A valine on a loop just past a short strand is the landmark of this site on the target, a TfoX N-terminal domain-containing protein from Microbacteriaceae. All three binding loops (CDRs) of the starting nanobody touch it. Every structure and binding outcome here comes from computation rather than measurement.

Target sequence: MTDSPSVAFDLLTTQLLDDPDLDVSVTVTGLHVRGRLFAYLDDDALVVDLPRSRAADLVERGVAAPVVAGRAEPKGSWVSIADAEDWPELASEAHQFVGEPAVGMDS

Starting nanobody: QLQLVESGGGLVQAGGSMRLSCAASGSTVFLLAGWHRQAPGKQRELVAAIAVDDTYYDDSVKGRFTISRDNTKNTVYLQMNSLKVEDTAVYYCARGQPGDSDWDYWGQGTQVTVSS

Backbone model:
Amino acid sequence: MTDSPSVAFDLLTTQLLDDPDLDVSVTVTGLHVRGRLFAYLDDDALVVDLPRSRAADLVERGVAAPVVAGRAEPKGSWVSIADAEDWPELASEAHQFVGEPAVGMDS
Amino acid sequence: QLQLVESGGGLVQAGGSMRLSCAASGSTVFLLAGWHRQAPGKQRELVAAIAVDDTYYDDSVKGRFTISRDNTKNTVYLQMNSLKVEDTAVYYCARGQPGDSDWDYWGQGTQVTVSS
């Protein structure tokens, strides 16, 4: 952790934007893939939309905290990640999960 | 070490126009910037915000104010047209994060006074 949560989120966002094939857009509400919100910063933590089983596992292991009401209807489950060292991997997982068509991801 | 410096404020007649500028020191990219204002005795309110892929405007200024940015100069602008006496306030530039409700860096403010 080199910086505040906001700086860490800036670095994450910039890294995602560096690859145009990821189709990431940055709005006032957060980070989107193909128009769908997959990540945002809230209360110094990264909130990400992950498959329900993955989200539950992360919560059980103490890596994430559950989020009761997110800013949009999630594809899976919203979870909050306080440790910025975990953000690049988990944001990438959320990006991939949310960005895949529902048939391709869930089937 | 991010510092935000507003400029461009002053006195203008109602119906007139004014452009505010917000320059960031250091090498940073404005992923989310916003202009807020605070009139005497009022709470500070968000007027406009700009992210990479969208903008936001408060209903009271929509159609009259335009937020924009120049990333090569690390600068965000607020073009204010058709100014009203009610727009009189100190205007603050701020930087935040996409989705975050709290703004983490603020300028010192620039006074905008609209005379009738």
């Amino acid at each position: 952790m080199t910086d505040s949560p906001s700086v860490a989120f800036d670095l994450l966002t910039t890294q995602l934007l560096d690859d145009p094939d990821l189709d990431v857009s940055v709005t006032v509400t957060g980070l989107h893939v193909r128009g769908r919100l997959f990540a945002y910063l809230d209360d110094d933590a990264l909130v990400v939309d992950l498959p329900r089983s993955r989200a539950a596992d992360l919560v059980e292991r103490g890596v994430a905290a559950p989020v009761v009401a997110g800013r949009a209807e999630p594809k899976g489950s919203w979870v909050s990640i306080a440790d910025a060292e975990d953000w690049p991997e988990l944001a990438s997982e959320a990006h991939q999960f949310v960005g895949e068509p529902a048939v391709g991801m869930d089937s | 070490q991010l510092q935000l410096v507003e400029s461009g404020g002053g006195l203008v007649q109602a119906g007139g126009s004014m452009r505010l500028s917000c320059a960031a020191s250091g090498s940073t990219v404005f992923l989310l910037a916003g202009w807020h204002r605070q009139a005497p005795g009022k709470q500070r309110e968000l007027v406009a915000a700009i992210a990479v892929d969208d903008t936001y405007y408060d209903d009271s200024v929509k159609g009259r104010f335009t937020i924009s940015r120049d990333n090569t100069k690390n600068t965000v602008y607020l073009q204010m047209n058709s100014l009203k006496v009610e727009d009189t306030a100190v205007y603050y530039c701020a930087r935040g994060q996409p989705g975050d409700s709290d703004w983490d860096y603020w300028g010192q403010g620039t006074q905008v006074t609209v005379s009738s």

Numbering runs sequentially along each chain rather than by an antibody scheme, making that valine target Val28. Each trial mutates the parent sequence, meaning the best design so far.

## Trial 1: Valine at 54

Problem: What does p.Asp54Val do in the binder's CDR2?

Solution: It is predicted to impair binding. Asp54 rests against target Thr27 and hydrogen-bonds to the Val28 backbone, whereas the variant cannot be placed confidently. Valine's side chain cannot make that bond, which may explain the loss.

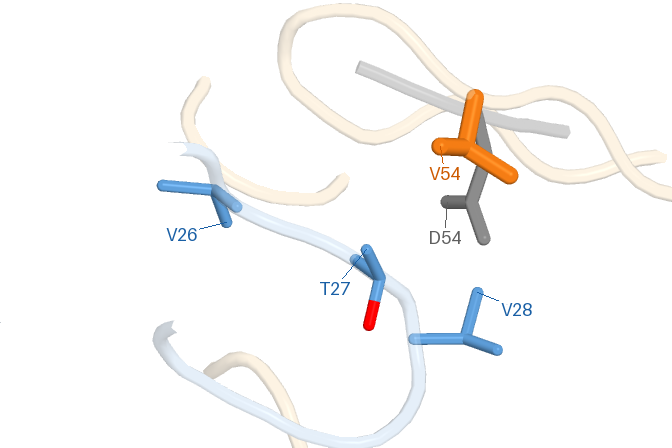
The p.Asp54Val mutation, with the old side chain gray, the new one orange, and target Val26, Thr27 and Val28 blue. Only one of the repeated predictions is pictured each time, with dashes for its possible hydrogen bonds; the discussion ignores those that don't recur across predictions.

## Trial 2: Isoleucine at 52

Problem: How does p.Val52Ile, one extra carbon in CDR2, fare?

Solution: It comes out ahead in the prediction and joins the parent sequence. Both residues touch target Val26 and hydrogen-bond to it backbone to backbone. Isoleucine may fill this hydrophobic spot better, though the unchanged contacts do not establish that.

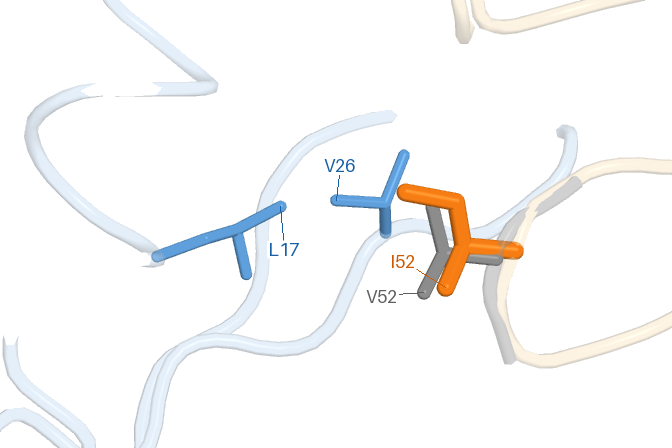
The p.Val52Ile mutation with target Leu17 and Val26.

## Trial 3: Threonine at 51

Problem: What follows from p.Ala51Thr, next door in CDR2?

Solution: It is computed to be strongly unfavorable. Alanine's methyl group nestles against target Thr27 and Val28, but with threonine no reliable binding arrangement emerges. The branched side chain probably needs too much room.

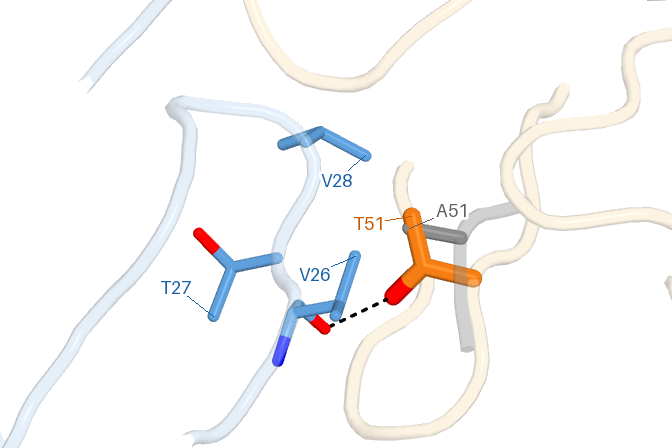
The p.Ala51Thr mutation with target Val26, Thr27 and Val28.

## Trial 4: Threonine at 53

Problem: How does CDR2 respond to p.Asp53Thr?

Solution: The variant falls far behind in the prediction. Asp53 lies against target Ser25 and Val26, hydrogen-bonding to the Val26 backbone through both its backbone and its side chain. Threonine leaves the complex uncertain, perhaps because it cannot reproduce that geometry.

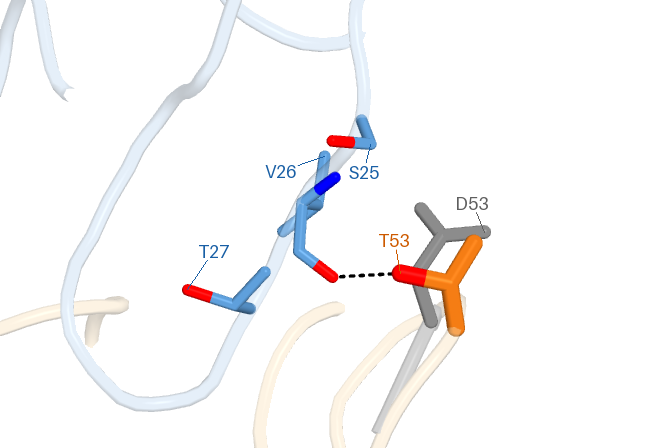
The p.Asp53Thr mutation with target Ser25, Val26 and Thr27.

## Trial 5: Serine at 100

Problem: What comes of removing a CDR3 charge with p.Asp100Ser?

Solution: Predicted binding is essentially unchanged, so Asp100 stays. Aspartate sits near the likewise negative target Asp42. Serine removes that pairing and gains a backbone hydrogen bond with target Leu41, so the contacts do not explain the tie.

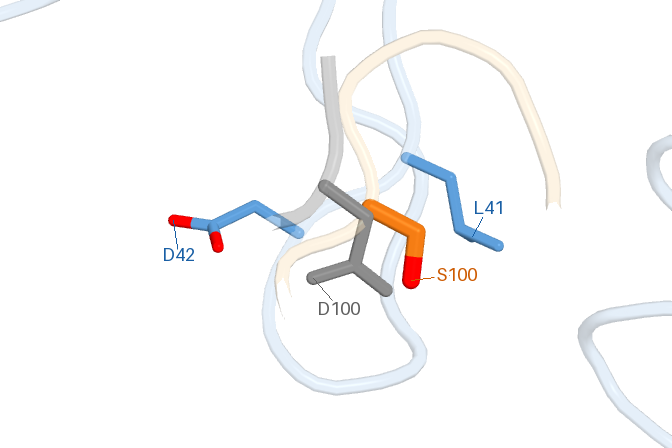
The p.Asp100Ser mutation with target Leu41 and Asp42.

## Trial 6: Valine at 51

Problem: How does the nonpolar CDR2 mutation p.Ala51Val compare with the parent sequence?

Solution: It is predicted to impair binding severely. Alanine's fit against target Thr27 and Val28 gives way to an unreliable model. Valine resembles threonine in shape, suggesting that bulk matters more than polarity here.

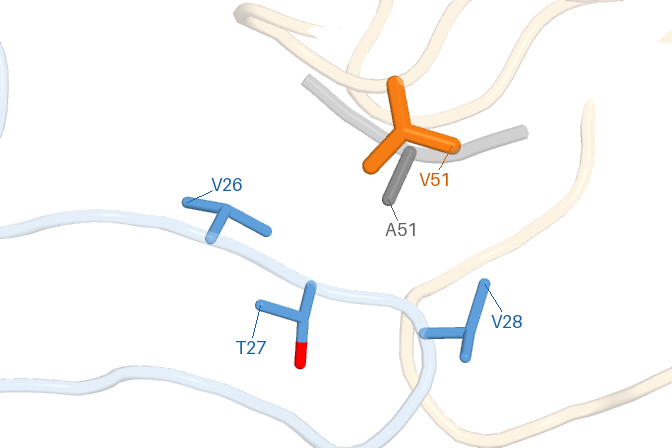
The p.Ala51Val mutation with target Val26, Thr27 and Val28.

## Trial 7: Isoleucine at 54

Problem: What is the effect of p.Asp54Ile in CDR2?

Solution: It is computed to be highly unfavorable. In this parent sequence, Asp54 touches target Thr27 and Val28 and bonds to the latter's backbone. Isoleucine yields no trustworthy placement, plausibly because hydrocarbon cannot replace that hydrogen bond.

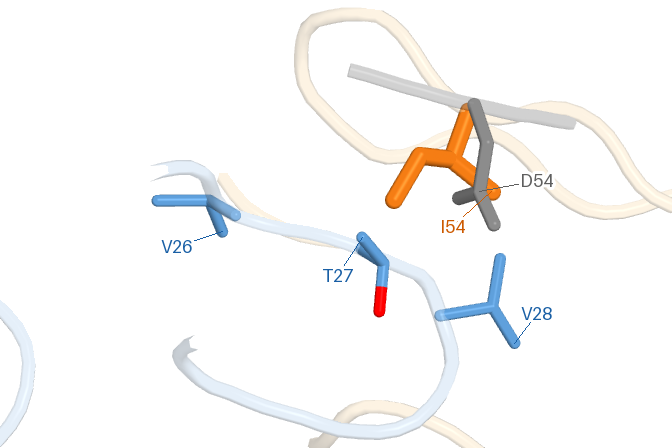
The p.Asp54Ile variant laid onto the earlier design's pose, with target Val26, Thr27 and Val28.

## Trial 8: Isoleucine at 53

Problem: Where does p.Asp53Ile, also in CDR2, leave the design?

Solution: It comes out far behind in the prediction. Aspartate's contacts with target Ser25 and Val26 have no dependable counterpart in the variant. A greasy side chain seems ill suited to the polar backbone edge of this strand.

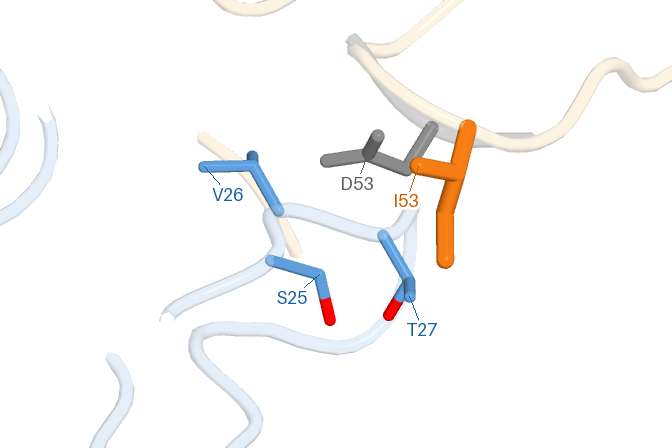
The p.Asp53Ile mutation with target Ser25, Val26 and Thr27.

## Trial 9: Glycine at 53

Problem: What if p.Asp53Gly removes that side chain altogether?

Solution: This is predicted to impair binding greatly, and the nanobody's position becomes uncertain. Glycine cannot supply aspartate's side-chain bond to target Val26 and may loosen CDR2. Crowding alone therefore seems unlikely to explain the losses at this position.

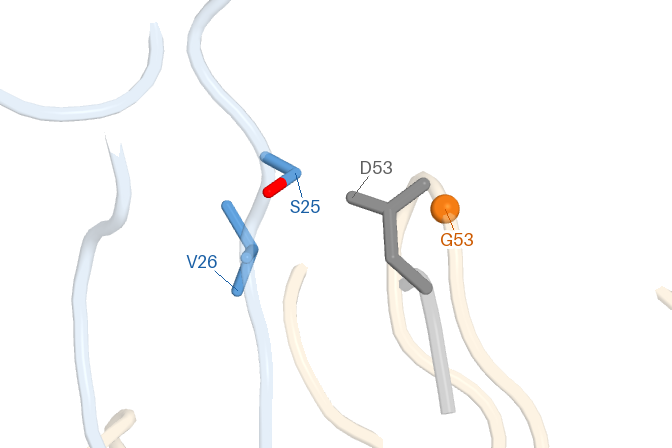
The p.Asp53Gly mutation with target Ser25 and Val26.

## Trial 10: Valine at 49

Problem: What happens when p.Ala49Val enlarges a side chain early in CDR2?

Solution: The mutation is computed to be unfavorable. Alanine only grazes target Val28, while valine sits firmly against it. That added contact does not explain the loss, although the bulk could disturb neighboring residues.

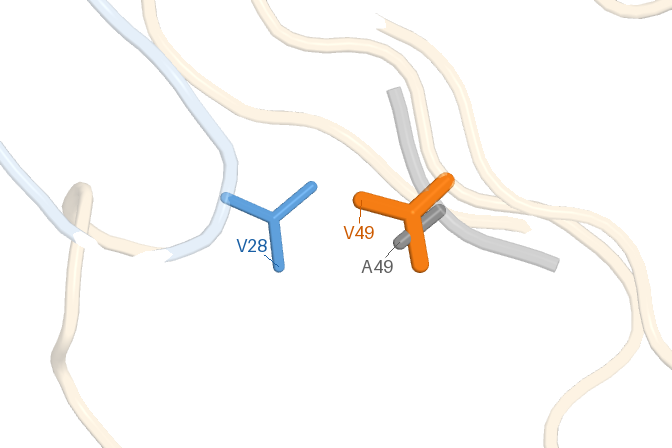
The p.Ala49Val mutation with target Val28.

## Trial 11: Methionine at 30

Problem: How does p.Phe30Met, trading a ring for a flexible chain in CDR1, perform?

Solution: It comes out about level in the prediction, and Phe30 stays. Neither residue touches the target consistently here. Binder Gln97 gains a hydrogen bond to the backbone of target Ser6, without evident benefit.

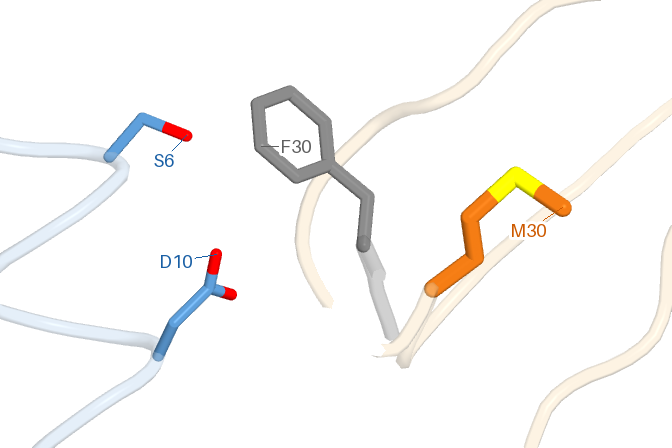
The p.Phe30Met mutation with target Ser6 and Asp10.

## Trial 12: Threonine at 54

Problem: What does a hydroxyl group bring to CDR2 through p.Asp54Thr?

Solution: The variant lands far behind in the prediction. Aspartate's hold on target Thr27 and Val28 is replaced by no convincing arrangement. Threonine, valine and isoleucine all lack the carboxylate and branch near the backbone, so either feature could be responsible.

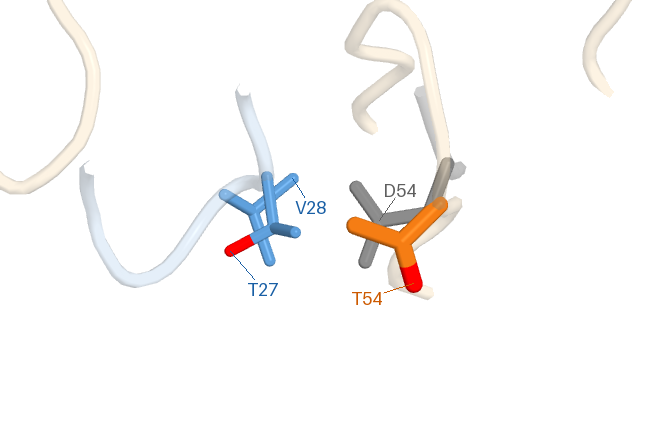
The p.Asp54Thr mutation with target Thr27 and Val28.

## Trial 13: Asparagine at 51

Problem: How does p.Ala51Asn, placing an amide in CDR2, turn out?

Solution: It is computed to be very unfavorable. Alanine tucks against target Thr27 and Val28, whereas the asparagine complex remains unresolved. Like threonine and valine, asparagine is probably too large.

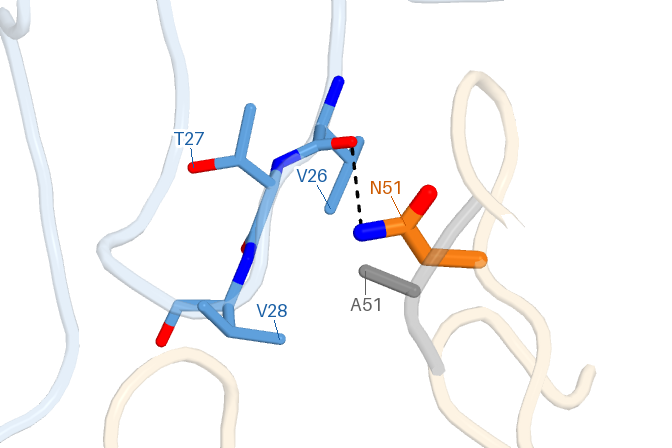
The p.Ala51Asn mutation with target Val26, Thr27 and Val28.

## Trial 14: Glutamate at 104

Problem: What results from lengthening an acidic CDR3 side chain with p.Asp104Glu?

Solution: It is predicted to improve binding and is carried forward. Both acids hydrogen-bond to target Ser6. Binder Gln97 trades a hydrogen bond with target Asp10 for one with the Ser6 backbone, and binder Ser101 gains one with target Asp42. The longer reach may let CDR3 settle more comfortably.

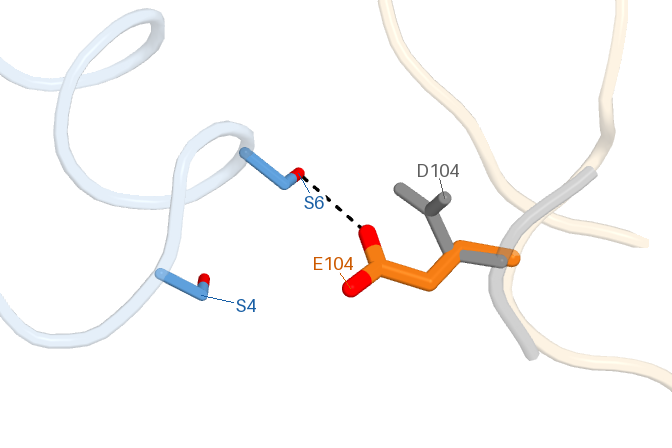
The p.Asp104Glu mutation with target Ser4 and Ser6.

## Trial 15: Serine at 28

Problem: What does trimming a methyl group from the binder's CDR1 with p.Thr28Ser do?

Solution: It is computed to be favorable and enters the parent sequence. Neither residue makes lasting contact with the target, but neighboring binder Val29 now leans on Ser6 and Val7 in the target's helix. The benefit is probably indirect, through loop shape.

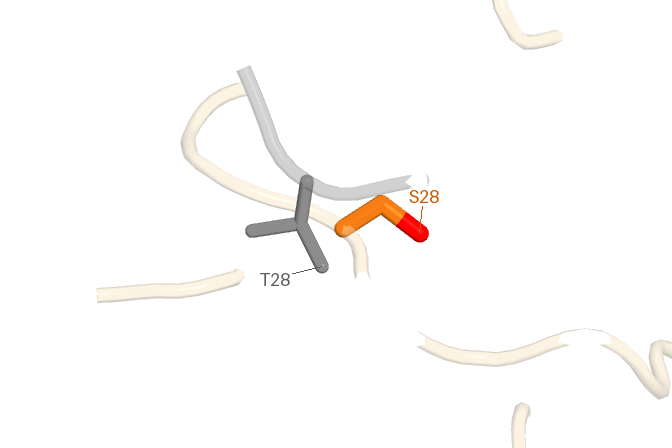
The p.Thr28Ser mutation, with no target residue close enough to draw.

## Trial 16: Lysine at 56

Problem: How does p.Tyr56Lys, swapping an aromatic ring for a positive charge in CDR2, fare?

Solution: It is predicted to impair binding sharply. Both residues touch target Val28, but the ring likely covers it better. Binder Val29 loses contact with target Ser6 and Val7, as does binder Phe30 with Ser6. Binder Leu31, Arg95 and Gln97 gain contacts with target Asp10, suggesting a shifted interface.

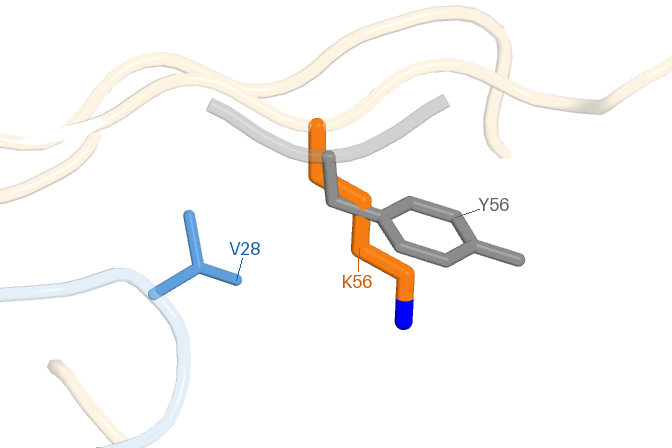
The p.Tyr56Lys mutation with target Val28.

## What this target wants

The best design combines p.Thr28Ser, p.Val52Ile and p.Asp104Glu. It comes out far ahead of the start in the prediction, with a confidently modelled interface.

Final nanobody: QLQLVESGGGLVQAGGSMRLSCAASGSSVFLLAGWHRQAPGKQRELVAAIAIDDTYYDDSVKGRFTISRDNTKNTVYLQMNSLKVEDTAVYYCARGQPGDSDWEYWGQGTQVTVSS

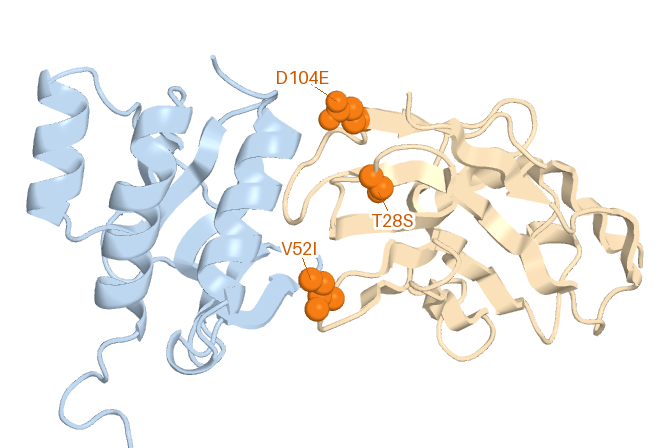
The whole final complex, with the target pale blue, the binder pale orange and the mutated side chains as orange spheres.

The predictions favor a CDR2 closely matched to target Ser25 through Val28: small alanines at 49 and 51, hydrophobic Ile52, aspartates at 53 and 54 that bond to the target's backbone, and aromatic Tyr56.

At the target's helix, they favor binder Glu104 bonding to target Ser6, and binder Ser28, which may help its neighbor Val29 pack. Binder Leu31, Gln97 and Pro98 cover target Phe9, and binder Gly99 bonds to target Val28 and Arg71, though these positions go untested.

The changes to avoid, as modelled, are extra bulk at binder positions 49 and 51, loss of aspartate at 53 or 54, and lysine at 56.